Researcher: The target is FlaD2, a Fla cluster protein from Haloferacales, or possibly one domain of it. Where is the site?

Modeller: It spans a helical stretch, Glu125 to Thr144, and loops including Phe121 and Cys145 to Arg150. Every structure and binding outcome here is a computer prediction, not a measurement.

Researcher: The target sequence is: MSGDATGPESRPDSQPVADGRGAEERHPEDVRFGERARALAAEAREARESFDPPPSSAADRRALECARDGVGPAVSLYIRARTGDRLVSFTGEEFELLHRAMNDWLAMYARCYGVDLDADFTVREAAEVLLRTHDVVDTAQLLTCVPERR

The starting nanobody, numbered sequentially, is: QVQLVESGGGLVQAGGSLRLSCAASGRTSSIQLMGWFRQAPGKEREIVGAILFGSNYTYYADSVRGRVTISRDYAQNTVYLQMNSLKPEDTAVYYCAAIVSPSRGFFLDPSAYQYWGQGTQVTVSS

Modelled complex:
């Protein structure tokens, strides 16, 4: 399956006009997932802006934290959206924020090892790997190829 | 510069086994992930599996899972693809490929790989 998120049409009318009659009300579950995606993106951006790379002796621990506490929640939200009884729909903006959240944490993960990551990944790609590895650190390593072999 | 050379292809009967080798030379210490891909006539190149050098984690495509194993020989800078229970559908040209750190894209996508071998033919007869 050429598994895009099916959300290319998910640009909801995220800016409906005042009375709401020009735009459909979003399902409450979709709104809840979107709010979570926005929160994750805000958290990731703040963390990245204040990120202080660790010394080598703490690199593995800090990288684990980035993967477990940052990459994992972002990818898991996507997996839950795609695997429940009802498929959750993100707006285009919410989907972009979710991608940004995950990639901010992957960038911080790489910086734990002194590497500037310049590739972006989709949450679908990361989910595909995570569902096979069952491990967010292995997922981050496979996606980024960081750390370098020691 | 990294050079990759595959070997070990050939004709084998269905149900049989074959081991492919990928010998790396040049700046081999820069390699962080090796992938095996295959391309059947008229089809797109597809991943068979990959090995991440740092952790030795292996990934296998669903179509071959349980039938293939990737391993390394550090002393010879060689990665192997052991294929068992071969089916006619496994007939293809097999390529090894390498990614250096940091990755440029998703490792299931051939475009993420910077170095490629010339390929070795595997033909599985019924």
């Amino acid at each position: 399956m050429s598994g895009d998120a099916t959300g290319p049409e998910s640009r909801p009318d995220s800016q409906p006009v005042a009375d709401g009659r020009g735009a459909e009300e979003r399902h409450p579950e979709d709104v809840r997932f979107g709010e979570r995606a926005r929160a994750l993106a805000a958290e990731a951006r703040e963390a990245r802006e204040s990120f202080d790379p660790p010394p080598s002796s703490a690199a593995d621990r800090r990288a684990l934290e980035c993967a477990r506490d940052g990459v994992g929640p972002a990818v898991s939200l996507y997996i839950r959206a795609r695997t429940g009884d009802r498929l959750v729909s993100f707006t285009g903006e919410e989907f972009e924020l979710l991608h940004r959240a995950m990639n901010d944490w992957l960038a911080m993960y790489a910086r734990c090892y002194g590497v500037d990551l310049d590739a972006d990944f989709t949450v679908r790609e990361a989910a595909e790997v995570l569902l096979r590895t069952h491990d967010v650190v292995d997922t981050a390593q496979l996606l980024t190829c960081v750390p370098e072999r020691r | 510069q990294v050079q990759l050379v595959e070997s070990g292809g050939g004709l084998v009967q269905a149900g049989g086994s074959l081991r492919l080798s990928c010998a790396a030379s040049g700046r081999t210490s820069s390699i962080q992930l090796m992938g095996w891909f295959r391309q059947a006539p008229g089809k797109e190149r597809e991943i068979v599996g990959a090995i991440l050098f740092g952790s030795n984690y292996t990934y296998y495509a669903d179509s071959v899972r349980g039938r293939v194993t990737i391993s390394r020989d550090y002393a010879q800078n060689t990665v192997y693809l052991q294929m068992n229970s071969l089916k006619p559908e496994d007939t293809a040209v097999y390529y090894c490929a390498a990614i250096v750190s940091p990755s440029r894209g998703f490792f299931l996508d051939p475009s993420a790989y910077q170095y490629w071998g010339q390929g070795t033919q595997v033909t599985v007869s019924s």

Mutations are in the nanobody, and the residues they touch are the target's. The best design so far is the template.

In CDR3, Gly105 grazes Ala119, Phe121 and Leu143. Would you expect G105N to destabilise the complex?

Modeller: Yes, it is likely destabilised. Asparagine makes little contact, and the nanobody's Ser101 and Ser103 lose hydrogen bonds to the target backbone, suggesting a disturbed loop.

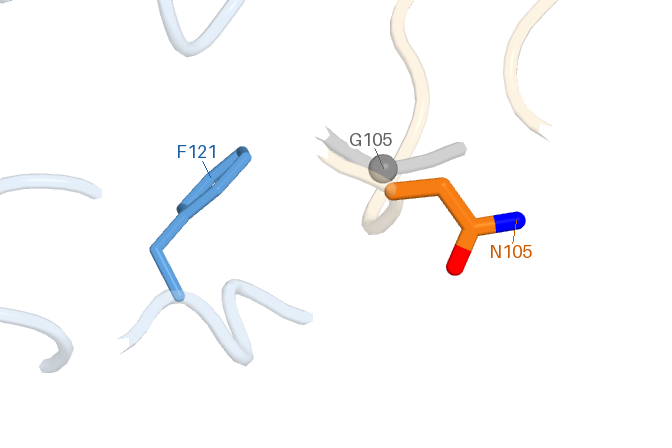
G105N near target Phe121, with old side chains gray, new ones orange and target residues blue. The close-ups each come from a single predicted structure, whose polar contacts are dashed; the discussion ignores those that don't recur across predictions.

Researcher: Does G105W, at the same spot, retain, exceed or fall short of the template's predicted binding?

Modeller: It falls far short. Tryptophan packs against Leu143, Thr144 and Cys145, but the salt bridge from nanobody Asp62 to target Arg132 disappears. Both replacements suggest this position needs glycine's small size or flexibility.

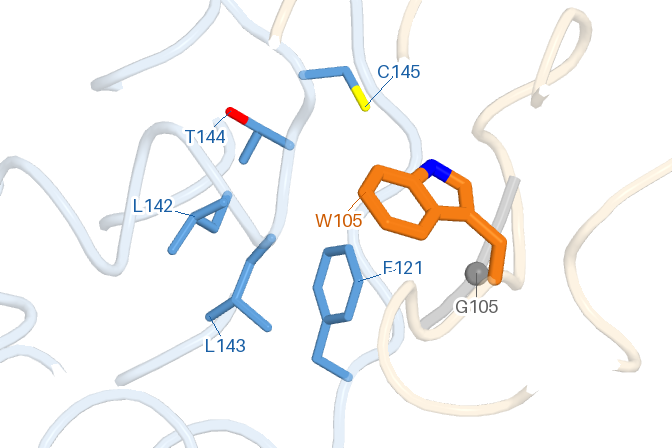
G105W with target Phe121 and Leu142 to Cys145.

Researcher: Nearby Ser103 hydrogen-bonds to the backbones of Leu143 and Thr144 and rests against Thr144 and Cys145. Is S103G an upgrade or a downgrade?

Modeller: A predicted upgrade, and it becomes the template. Glycine keeps only the backbone bond to Thr144, while nanobody Leu52 gains contact with target Cys145. Removing the side chain may let the loops settle better.

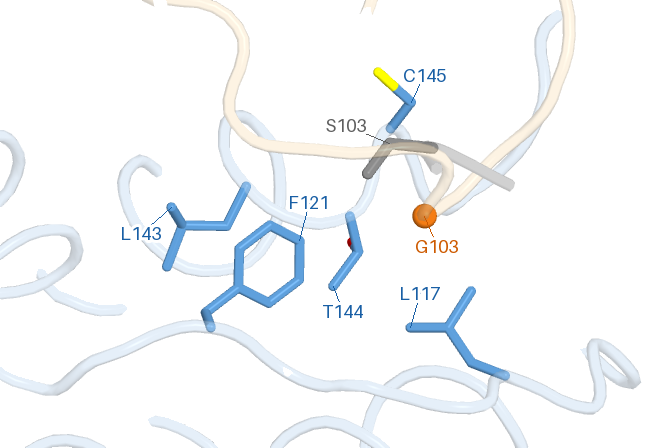
S103G with target Leu143, Thr144 and Cys145.

Researcher: Pro102 in CDR3 now lies against Val146 and Glu148. If the template acquires P102W, which way does binding move?

Modeller: Sharply downward, most likely. No reliable binding arrangement emerges. Proline may hold the loop's shape where a bulky ring cannot fit.

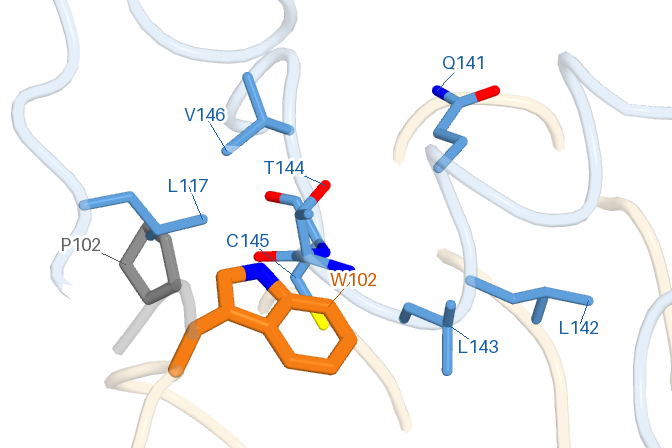
P102W overlaid on the template's pose, near target Gln141 to Val146.

Researcher: Ile99 in CDR3 only brushes Cys145. Tell me whether I99G gains or loses affinity.

Modeller: It loses a great deal of predicted affinity, and its placement becomes uncertain. So light a contact hardly explains that; isoleucine may support CDR3 itself.

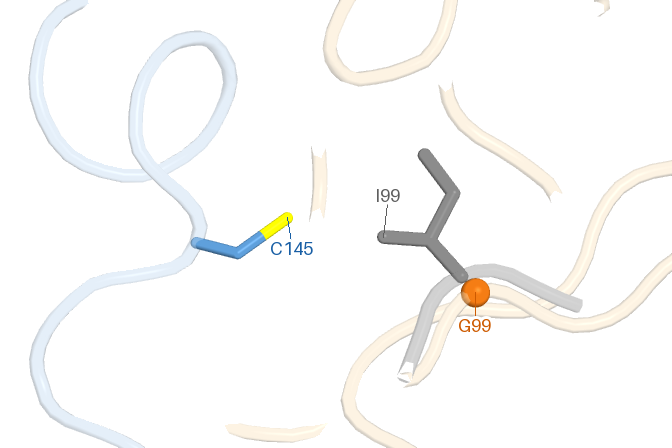
I99G overlaid on the template's pose, beside target Cys145.

Researcher: Leu108 in CDR3 leans on Glu128. Would you expect L108E to destabilise the complex?

Modeller: Yes, probably severely, with no dependable docked structure. Swapping a hydrophobic group for a negative charge beside Glu128 plausibly causes repulsion.

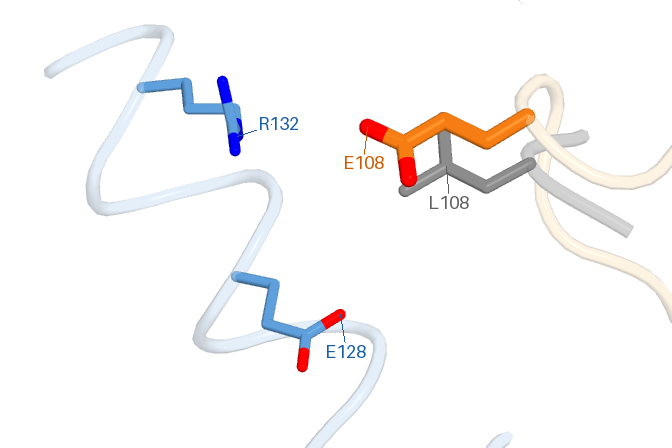
L108E with target Glu128 and Arg132.

Researcher: In CDR2, Tyr59 packs against Arg132 and hydrogen-bonds to it. Does Y59Q match, exceed or fall short of the template?

Modeller: Its predicted binding falls short. Glutamine still touches Arg132 but loses the hydrogen bond, and probably offers arginine a poorer surface than an aromatic ring does.

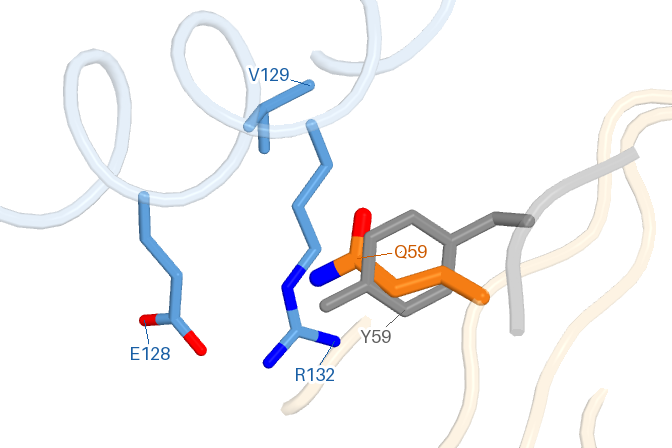
Y59Q with target Glu128, Val129 and Arg132.

Researcher: Gln32 in CDR1 contacts Cys145, Glu148 and Arg149, bonding to the last one's backbone. Is Q32R an upgrade or a downgrade?

Modeller: A computed upgrade, so it joins S103G in the template. Arginine hydrogen-bonds to the Cys145 backbone and packs against Cys145 and Glu148. Positive charge beside Glu148 probably helps, even as several contacts with Arg149 go.

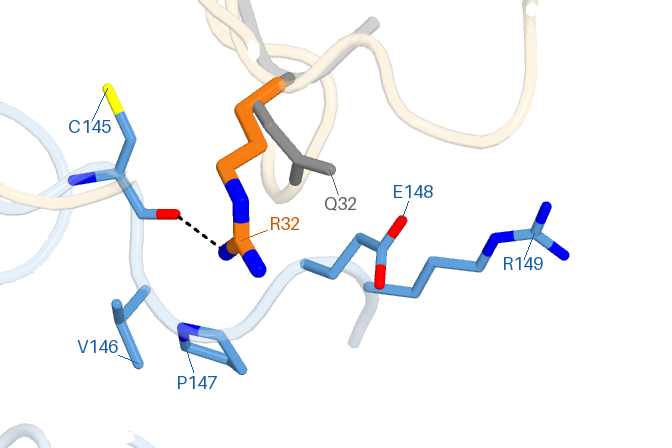
Q32R with target Cys145 to Arg149.

Researcher: Tyr57 in CDR2 sits against Thr133 and Leu142. Suppose the template acquires Y57V: where does binding go?

Modeller: Upward, most likely, and this mutation is kept too. Valine meets Asp138 and Leu142. The smaller side chain may let CDR2 nestle closer: nanobody Ser55 now hydrogen-bonds to Gln141, and nanobody Tyr59 reaches Val129 and Leu142.

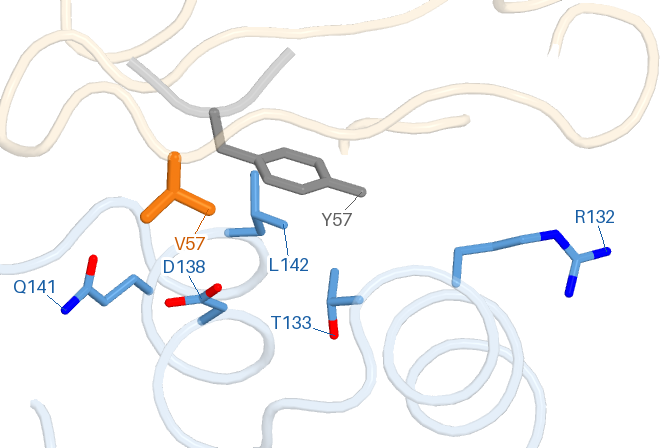
Y57V with target Thr133, Asp138 and Leu142.

Researcher: So Tyr59 now covers Val129, Arg132 and Leu142. Does Y59R gain or lose affinity?

Modeller: Predicted affinity drops steeply, with no trustworthy placement. Arginine would bring positive charge against Arg132 and two hydrophobic residues. Together with Y59Q, this suggests the ring matters.

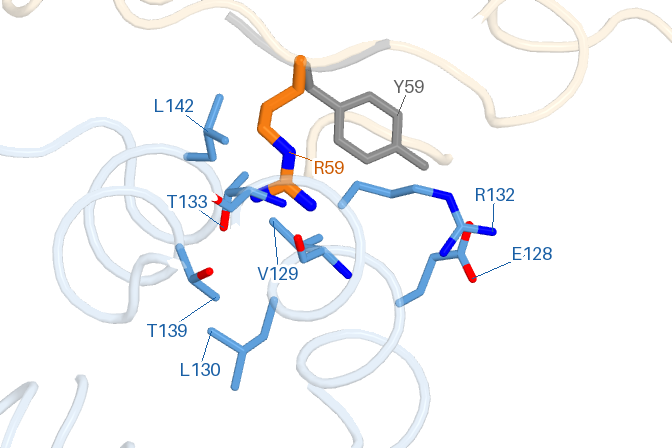
Y59R overlaid on the template's pose, near target Val129, Arg132 and Leu142.

Researcher: Phe106 in CDR3 nestles among Phe121, Glu125, Val129 and Leu143. Would you expect F106R to destabilise the complex?

Modeller: Yes, it likely does. Arginine keeps Phe121 and forms a salt bridge with Glu125, but gives up Val129 and Leu143. The charge pair apparently cannot repay the lost hydrophobic packing.

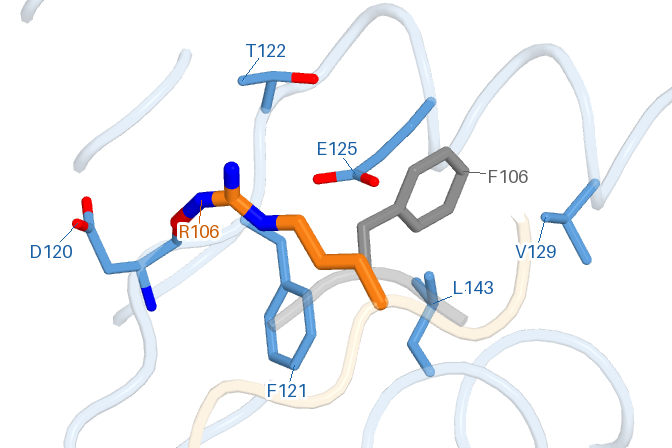
F106R with target Phe121, Glu125, Val129 and Leu143.

Researcher: Ser29 in CDR1 skims Arg149. Does S29Y retain, exceed or fall short of the template's binding?

Modeller: It roughly retains it in the prediction, and the template stands. Tyrosine also just skims Arg149, so its ring seems to add little.

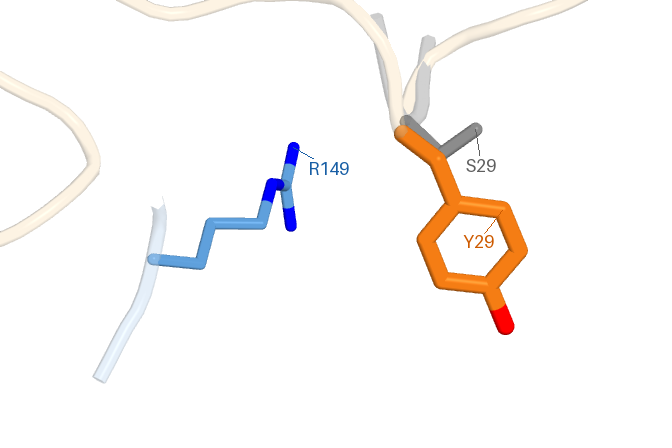
S29Y beside target Arg149.

Researcher: Neighbouring Thr28 currently hydrogen-bonds to Arg149 through its backbone. Is T28Y an upgrade or a downgrade?

Modeller: Neither; it is modelled as a sideways move and is not kept. Tyrosine makes no lasting target contact, while nanobody Tyr59 regains its hydrogen bond to Arg132. This edge of CDR1 looks tolerant.

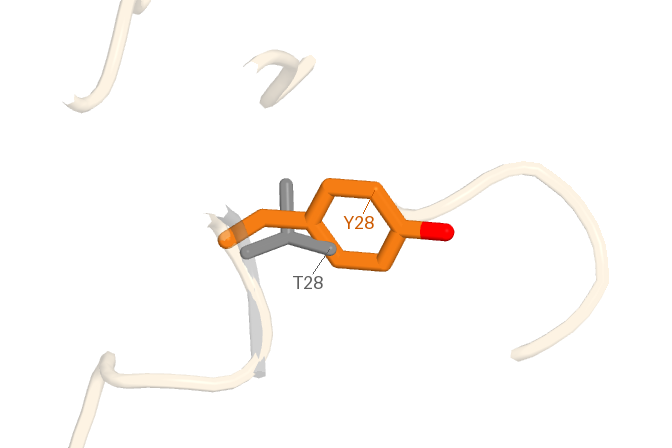
T28Y, with no target residue close enough to draw.

Researcher: Phe107 in CDR3 presses on Val129 and Leu142. If the template takes F107Y, which way does binding move?

Modeller: Far downward, most likely. Tyrosine keeps both contacts, but nanobody Tyr59 loses those same partners and nanobody Leu108 leaves Glu128. The added hydroxyl may crowd a snug hydrophobic cluster.

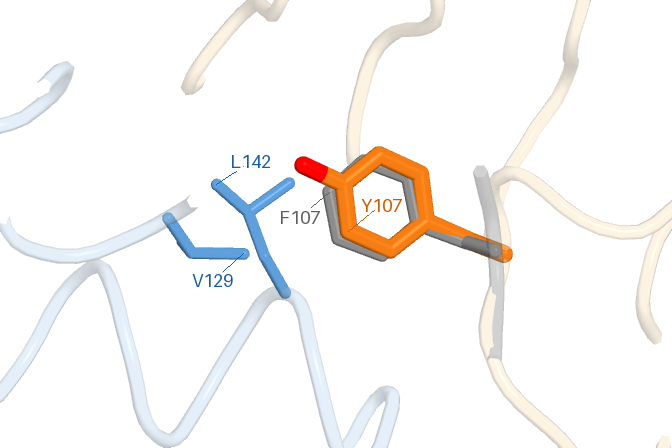
F107Y with target Val129 and Leu142.

Researcher: Arg32 in CDR1 packs against Cys145 and Glu148, and now forms a salt bridge with the latter. Does R32K gain or lose affinity?

Modeller: Neither; predicted affinity is about unchanged, so arginine stays. Lysine preserves both the packing and the salt bridge, suggesting either long, positive side chain serves.

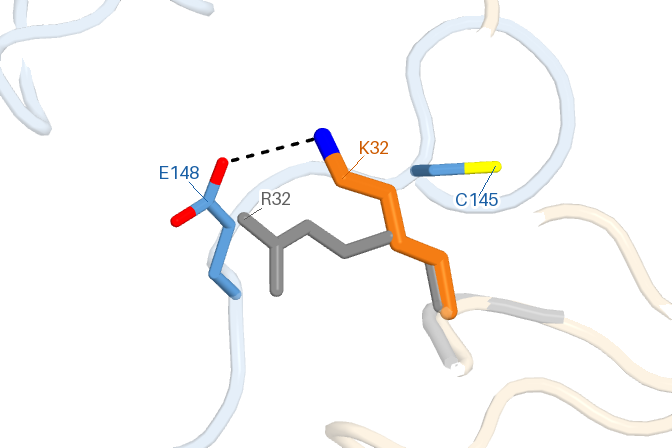
R32K with target Cys145 and Glu148.

Researcher: Which design is best overall?

Modeller: The one carrying S103G, Q32R and Y57V, predicted to bind far better than the start, with a confidently modelled interface.

Its sequence is: QVQLVESGGGLVQAGGSLRLSCAASGRTSSIRLMGWFRQAPGKEREIVGAILFGSNVTYYADSVRGRVTISRDYAQNTVYLQMNSLKPEDTAVYYCAAIVSPGRGFFLDPSAYQYWGQGTQVTVSS

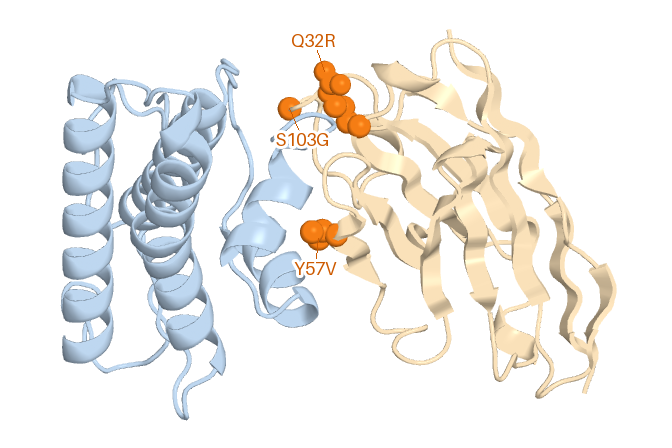
The final complex, target pale blue and nanobody pale orange, with changed side chains as orange spheres.

Researcher: What does this target want from a binder?

Modeller: The predictions favor an aromatic cluster, the nanobody's Tyr59, Phe106 and Phe107, covering the target's Val129, Leu142 and Leu143. Around it they favor arginine or lysine at 32 facing target Glu148, a compact valine at 57, and glycine at 103 and 105. Ile99, Pro102 and Leu108 appear worth preserving, while 28 and 29 seem permissive. They disfavor bulk at 102 or 105, negative charge facing target Glu128, and making the aromatic cluster more polar, even by one hydroxyl.